Target: a putative endonuclease from Gammaproteobacteria (the sequence may be a single domain of it).
Target sequence: MEKEAACQWHLYVIEMANGALYTGITTDVERRLAEHRAGRGAKALRGKGPLQLVYQQAVGDRGEALRLEAGVKRLSAQGKRRWMAERRVKA
Starting minibinder, 91 residues: SLKAYFSKLFDASPESALDKMKALAEELVANNDVEGIREFKSSMLEFFIENSKNGSEAQNAFFASKEGIRKFEDFRDDVSDLVFEFLEAHQ
Structures and binding effects on this page all come from computation; none was measured.

Trial 1, Phe63Met/Phe72His/Asp74Glu on the target: probable large impairment, so the starting sequence remained the working design. Phe63 (helix 4) had rested on the target's Arg62, Phe72 (helix 5) had covered the target's Trp9, Arg62 and Leu66, and Asp74 (helix 5) had formed a salt bridge with the target's Arg32. None of the replacements held a steady contact, and the modelled binder shifted. Histidine, smaller and more polar, probably could not replace the greasy surface of Phe72, but the three effects cannot be separated.

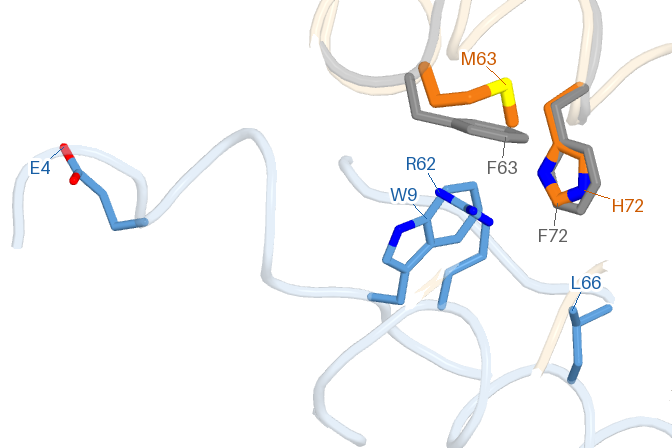
Trial 1, Phe63Met and Phe72His near the target's Trp9, Arg62 and Leu66; old side chains gray, new ones orange, target residues blue. Each close-up shows one of several predicted models, with close polar atoms joined by dashes; the description keeps to bonds found in a majority of the models.

Trial 2 paired Arg70Met/Ser80Ala, both in helix 5. Predicted direction for binding: none, and the working design was kept. Arg70 had made a salt bridge with the target's Glu35 while sitting close to its like-charged Arg31; Met70 gave up the salt bridge and lay against Arg31. Ala80 lost a hydrogen bond to the target's Lys73. Relief from the repulsion at Arg31 may have offset the losses.

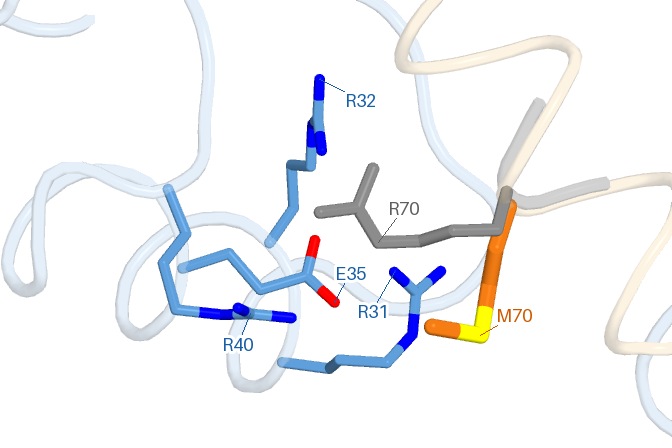
Arg70Met beside the target's Arg31, Arg32, Glu35 and Arg40.

In trial 3, the target bound by the Asn51Leu/Arg70Lys variant was predicted to associate more readily than before, and this variant became the working design. In helix 3, Asn51 had used its backbone to hydrogen-bond the target's Arg62; Leu51 made only slight contact there. In helix 5, Lys70 lay along the target's Glu35 and its side chain hydrogen-bonded the backbone of the target's Arg40, despite having like-charged Arg32 nearby. The binder's Glu73 also gained a salt bridge with Arg32. The new Lys70 contacts may have helped, though Leu51 could share the credit.

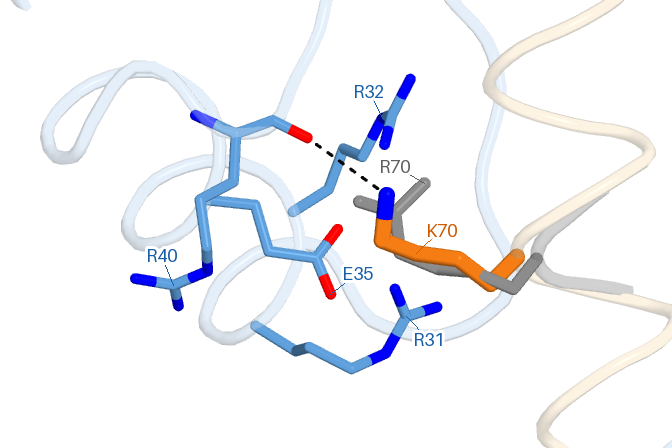
Arg70Lys beside the target's Arg31, Arg32, Glu35 and Arg40.

Trial 4 made Leu51Gln/Asp77Trp. The expected outcome for binding was a steep decline, and the working design stood. Asp77 (helix 5) had formed a salt bridge with the target's Arg32, hydrogen-bonded its Tyr22 and touched its Ala42. Trp77 lay over Arg32, Gly41 and Ala42 but carried no charge to pair with the arginine, which probably hurt. Gln51 gained a hydrogen bond to the target's Arg62, evidently not enough to compensate.

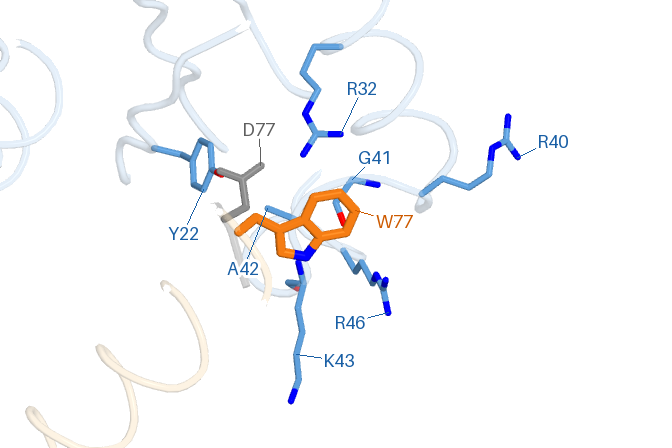
Asp77Trp among the target's Tyr22, Arg32, Gly41 and Ala42.

The call for trial 5, Leu45Arg/Asp78Glu: predicted binding was down, with no update to the working design. Leu45 (helix 3) had rested on the target's Leu66; Arg45 lost that contact and came near the target's like-charged Arg74. In helix 5, Asp78 had lain against the target's Lys43, which Glu78 only grazed. Putting a positive charge in a greasy spot near another arginine is a likely cause, but the Asp78 change could also have contributed.

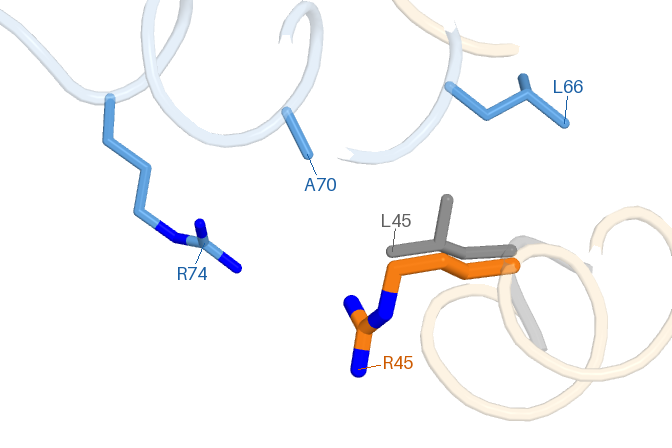
Leu45Arg near the target's Leu66, Ala70 and Arg74.

Trial 6, Lys70Arg/Ser80Thr on the target: probable impairment; the working design was unchanged. Arg70 formed a salt bridge with the target's Glu35, but lost the hydrogen bond to the backbone of Arg40 and moved close to Arg31. Thr80 rested on the target's Lys73 without the hydrogen bond that Ser80 had made. Glu73 also lost its salt bridge with Arg32. Repulsion from Arg31 may have counted against Arg70.

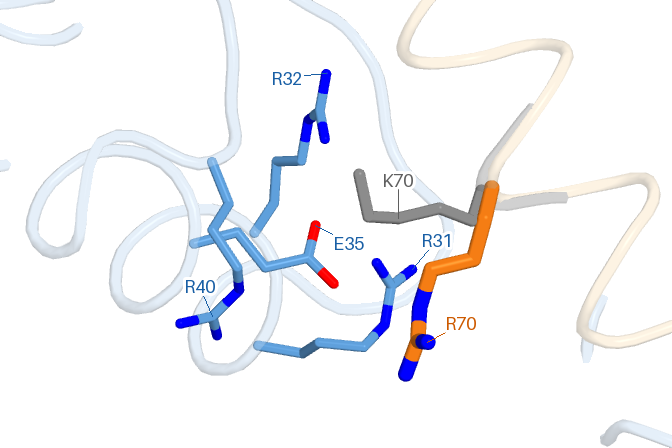
Lys70Arg beside the target's Arg31, Arg32, Glu35 and Arg40.

Trial 7 tested Lys8Ala alone. Predicted direction for binding: none, and Lys8 was retained. This helix 1 residue had no steady contact with the target before or after the replacement, so its charge was probably of little consequence to the interface.

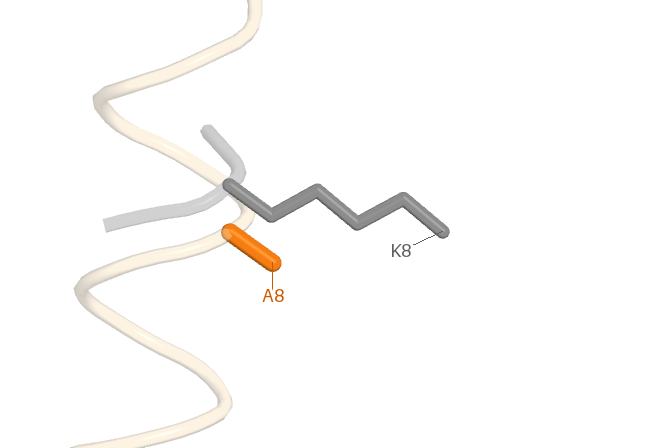
Lys8Ala, with no target residue close enough to be drawn.

In trial 8, the target bound by the Leu51Asp/Lys70Arg variant was predicted to associate less readily than the working design, which was retained. Asp51 gained a salt bridge with the target's Arg62, and Arg70 gained one with Glu35. Against that, Arg70 sat against like-charged Arg31 and no longer reached the backbone of Arg40, while the binder's Glu73 lost its salt bridge with Arg32. New charge pairs apparently did not repay the contacts lost, though neither replacement can be blamed alone.

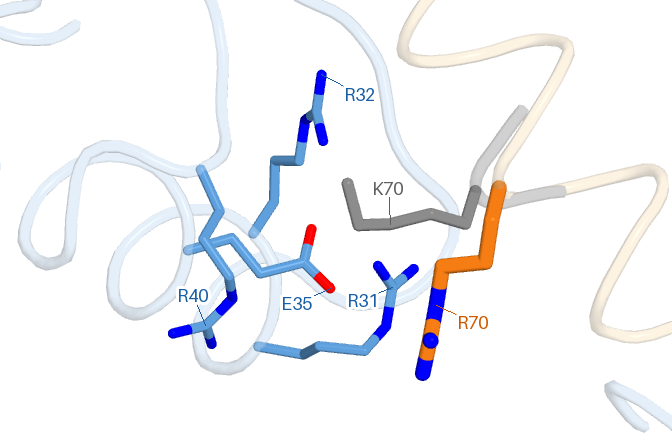
Lys70Arg, as made in trial 8, beside the target's Arg31, Arg32, Glu35 and Arg40.

Trial 9 made Ser52Asn/Lys66Arg. The expected outcome for binding was a decline, and neither replacement was kept. Ser52 (helix 3) had rested on the target's Arg62, with its side chain hydrogen-bonded to the backbone of Gly63. Asn52 stayed on Arg62 but hydrogen-bonded Asp61 instead. Residue 66, in helix 5, had no steady target contact in either form. The larger asparagine may have suited the spot beside Gly63 less well than serine.

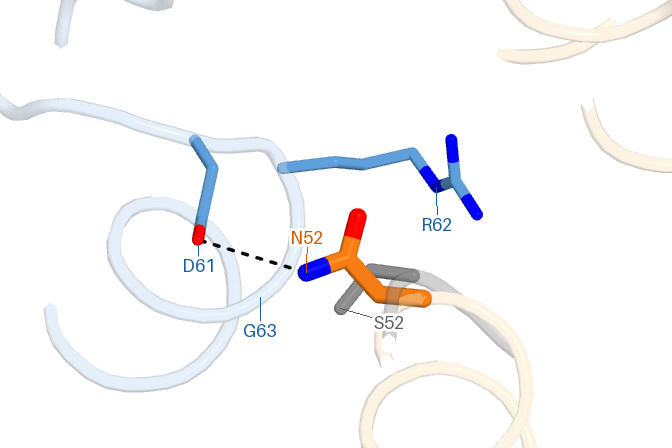
Ser52Asn near the target's Asp61, Arg62 and Gly63.

The call for trial 10, Ser52Trp/Asp77Gln: predicted binding was sharply down, and the working design stood. Trp52 covered the target's Arg62, Gly63 and Leu66 but lost the hydrogen bond to the backbone of Gly63. Gln77 hydrogen-bonded Arg32 and the backbones of Gly41 and Ala42, yet gave up the salt bridge with Arg32 and the contacts with Tyr22. Phe72 also left Trp9. The missing negative charge at position 77 probably mattered, but Trp52 may have done harm too.

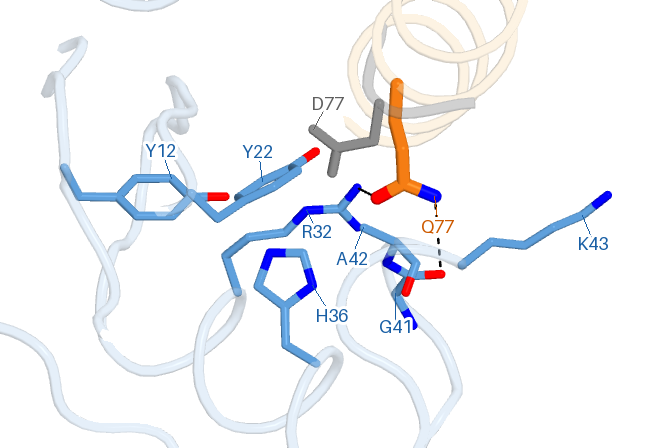
Asp77Gln among the target's Tyr22, Arg32, Gly41 and Ala42.

Trial 11, Asn60Asp on the target: probable wash, with Asn60 retained. Tested alone in helix 4, the position made no steady target contact as asparagine or aspartate. An added negative charge there was probably too remote to matter.

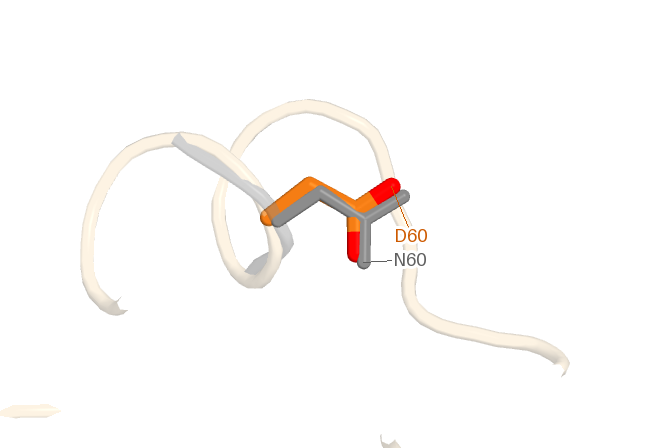
Asn60Asp, with no target residue close enough to be drawn.

Trial 12 combined Lys22Pro/Ile49Asn. Predicted direction for binding: steeply downward, leaving the working design in place. Lys22 (helix 2) had sat near the target's like-charged Lys43; Pro22 had no steady contact. Ile49 (helix 3) had covered the target's Leu66 and Arg67, whereas Asn49 kept only a hydrogen bond to Arg67. Losing the greasy contact with Leu66 is a plausible cause, but proline often disturbs helices, so the blame stays open.

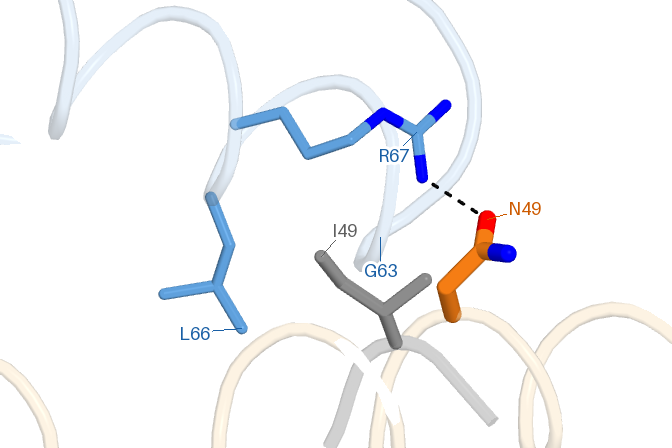
Ile49Asn near the target's Gly63, Leu66 and Arg67.

In trial 13, the target bound by the Ala12Ile/Arg76Tyr/Ser80Thr variant was predicted to associate more readily than before, and all three replacements entered the working design. In helix 5, Arg76 had touched the target's Leu66 and paired with Glu69, but sat near like-charged Lys73. Tyr76 kept Leu66 and dropped both charge interactions. Thr80 preserved the hydrogen bond to Lys73, and Ile12 (helix 1) touched nothing on the target. An aromatic ring may suit Leu66 better than arginine did, though the gain belongs to the set.

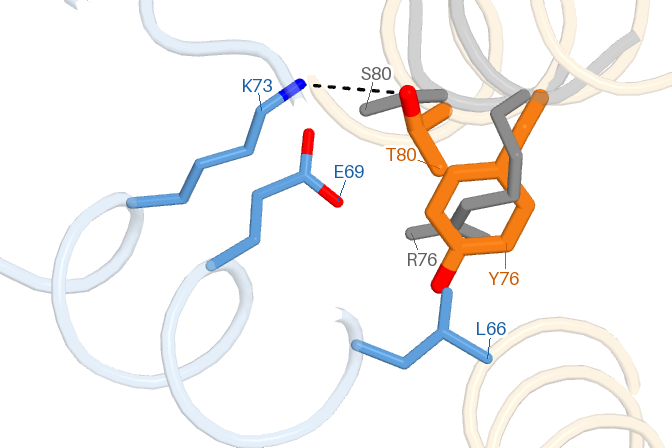
Arg76Tyr and Ser80Thr near the target's Leu66, Glu69 and Lys73.

Trial 14 made Leu45Phe/Ile69Val/Lys70Tyr. The expected outcome for binding was no change, and the working design was retained. Phe45 spread over the target's Leu66, Arg67 and Ala70, and Val69 (helix 5) touched Trp9 as well as Thr27. Tyr70 lost Glu35 and the backbone of Arg40, but hydrogen-bonded and lay against Arg31. The binder's Ser52 also lost its bond to Gly63. Gains and losses may simply have cancelled.

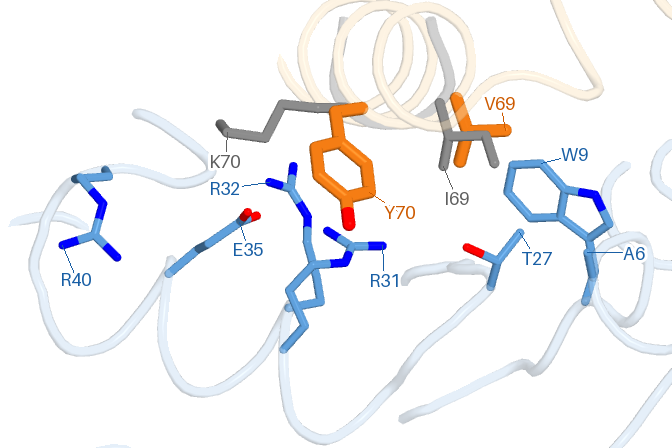
Lys70Tyr and Ile69Val near the target's Trp9, Thr27, Arg31, Glu35 and Arg40.

The call for trial 15, Phe84Asp alone: predicted binding was up, and Asp84 was carried forward. Near the end of helix 5, both side chains made only marginal contact with the target's Lys73, so the contacts do not explain the gain. A mild attraction between aspartate and the positively charged lysine is possible.

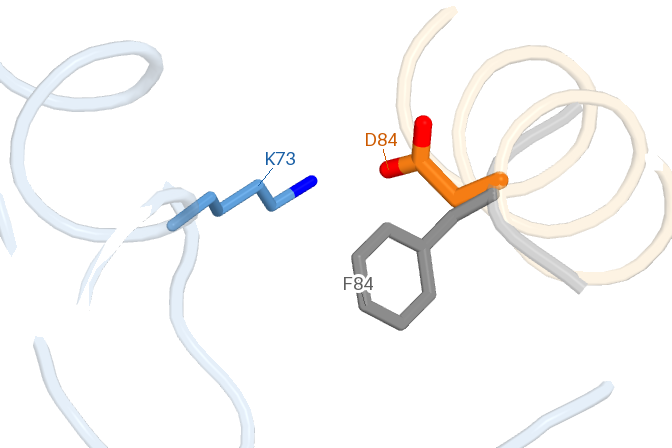
Phe84Asp near the target's Lys73.

Trial 16, Leu51Met/Glu73Asp on the target: probable impairment, with no update. Met51 still made only slight contact with the target's Arg62. Glu73 (helix 5) had been busy, with salt bridges to the target's Arg31 and Arg32, hydrogen bonds to Thr26 and the backbone of Thr27, and contact with Trp9. Asp73 kept Arg31 and Thr26 but lost Trp9, the Thr27 bond and the salt bridge with Arg32. Its shorter side chain is the likely reason, although Met51 was not tested separately.

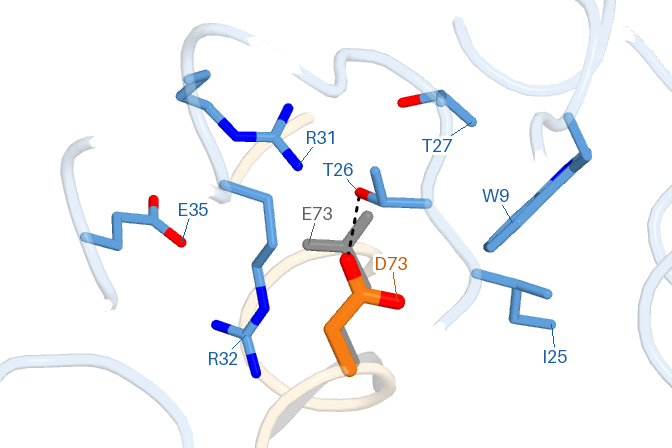
Glu73Asp among the target's Trp9, Thr26, Thr27, Arg31 and Arg32.

Trial 17 joined Leu45Ile/Ala64Met/Asp77Trp. Predicted direction for binding: steeply downward, and the working design held. Ile45 lost the target's Leu66 and Ala70. Met64 (helix 4) lay on Ala5, where Ala64 had lightly touched Glu2 and Cys7. Trp77 hydrogen-bonded the backbone of Ile25 and lay on Arg32 and Glu35, without the former salt bridge to Arg32. The modelled binder shifted, so the causes are tangled; the lost charge at position 77 is one candidate.

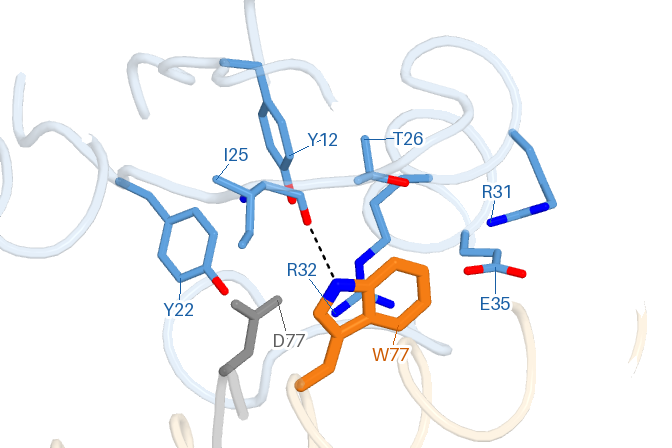
Asp77Trp among the target's Tyr22, Ile25, Arg32 and Glu35.

In trial 18, the target bound by the Lys70Tyr/Tyr76Val variant was predicted to associate less readily than the working design, which was kept. Tyr70 rested on the target's Arg31 but lost the salt bridge with Glu35 and the bond to the backbone of Arg40. Val76 still touched Leu66 and added Ile25. Valine's smaller, non-aromatic side chain may have been a poorer partner for Leu66, but Tyr70 could equally be responsible.

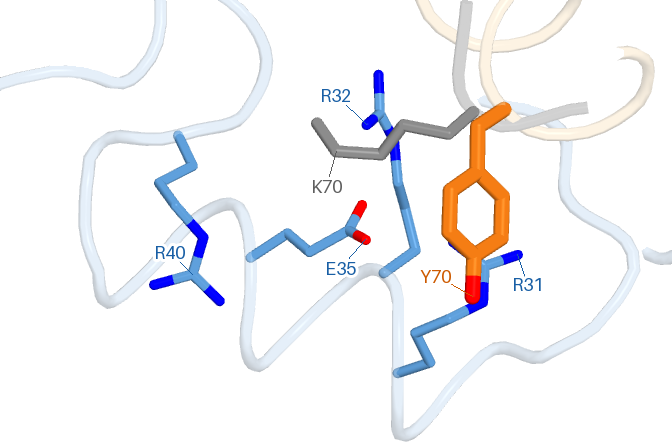
Lys70Tyr beside the target's Arg31, Arg32, Glu35 and Arg40.

The best design was the one from trial 15. It combined Ala12Ile/Asn51Leu/Arg70Lys/Arg76Tyr/Ser80Thr/Phe84Asp and was predicted to bind far better than the start, through a confidently modelled interface.
Final sequence: SLKAYFSKLFDISPESALDKMKALAEELVANNDVEGIREFKSSMLEFFIELSKNGSEAQNAFFASKEGIKKFEDFYDDVTDLVDEFLEAHQ

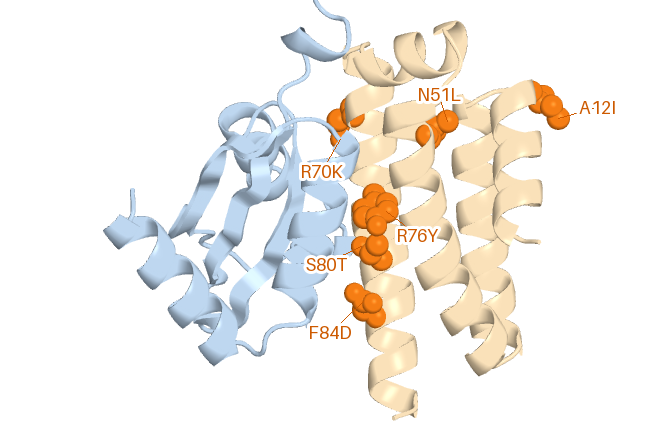
The whole final complex, target pale blue and binder pale orange, with side chains that differ from the start shown as orange spheres.

What the predictions favor for this target is a greasy patch bordered by well-placed acids. On helix 3, Leu45 and Ile49 cover the target's Leu66 and its neighbors. Phenylalanine at 45 appeared in a neutral trial, while arginine or isoleucine there, and asparagine at 49, appeared only in losing combinations. Ser52 favors a small side chain that can hydrogen-bond the backbone of Gly63. On helix 5, Phe72 supplies an aromatic surface for Trp9 and Arg62, and Tyr76 another for Leu66.

The target's Arg31 and Arg32 call for negative charge. Glu73, Asp74 and Asp77 provide it, and every trial that altered one of them was predicted to lose, though always with other replacements present. Length seems to matter as well as charge: aspartate at 73 lost contacts, as did glutamate at 74. Lys70 is the useful exception among the acids, pairing with Glu35 and reaching the backbone of Arg40; arginine there came out worse twice, each time in company.

Best avoided are tryptophan or glutamine at 77, extra positive charge near Arg31 or Arg74, and polar replacements in the Leu66 patch. A new hydrogen bond or salt bridge is no guarantee of a gain, as the trials at position 51 showed. Positions 8 and 60 look tolerant of the single replacements tested, and Asp84 is favored even though its contacts do not say why.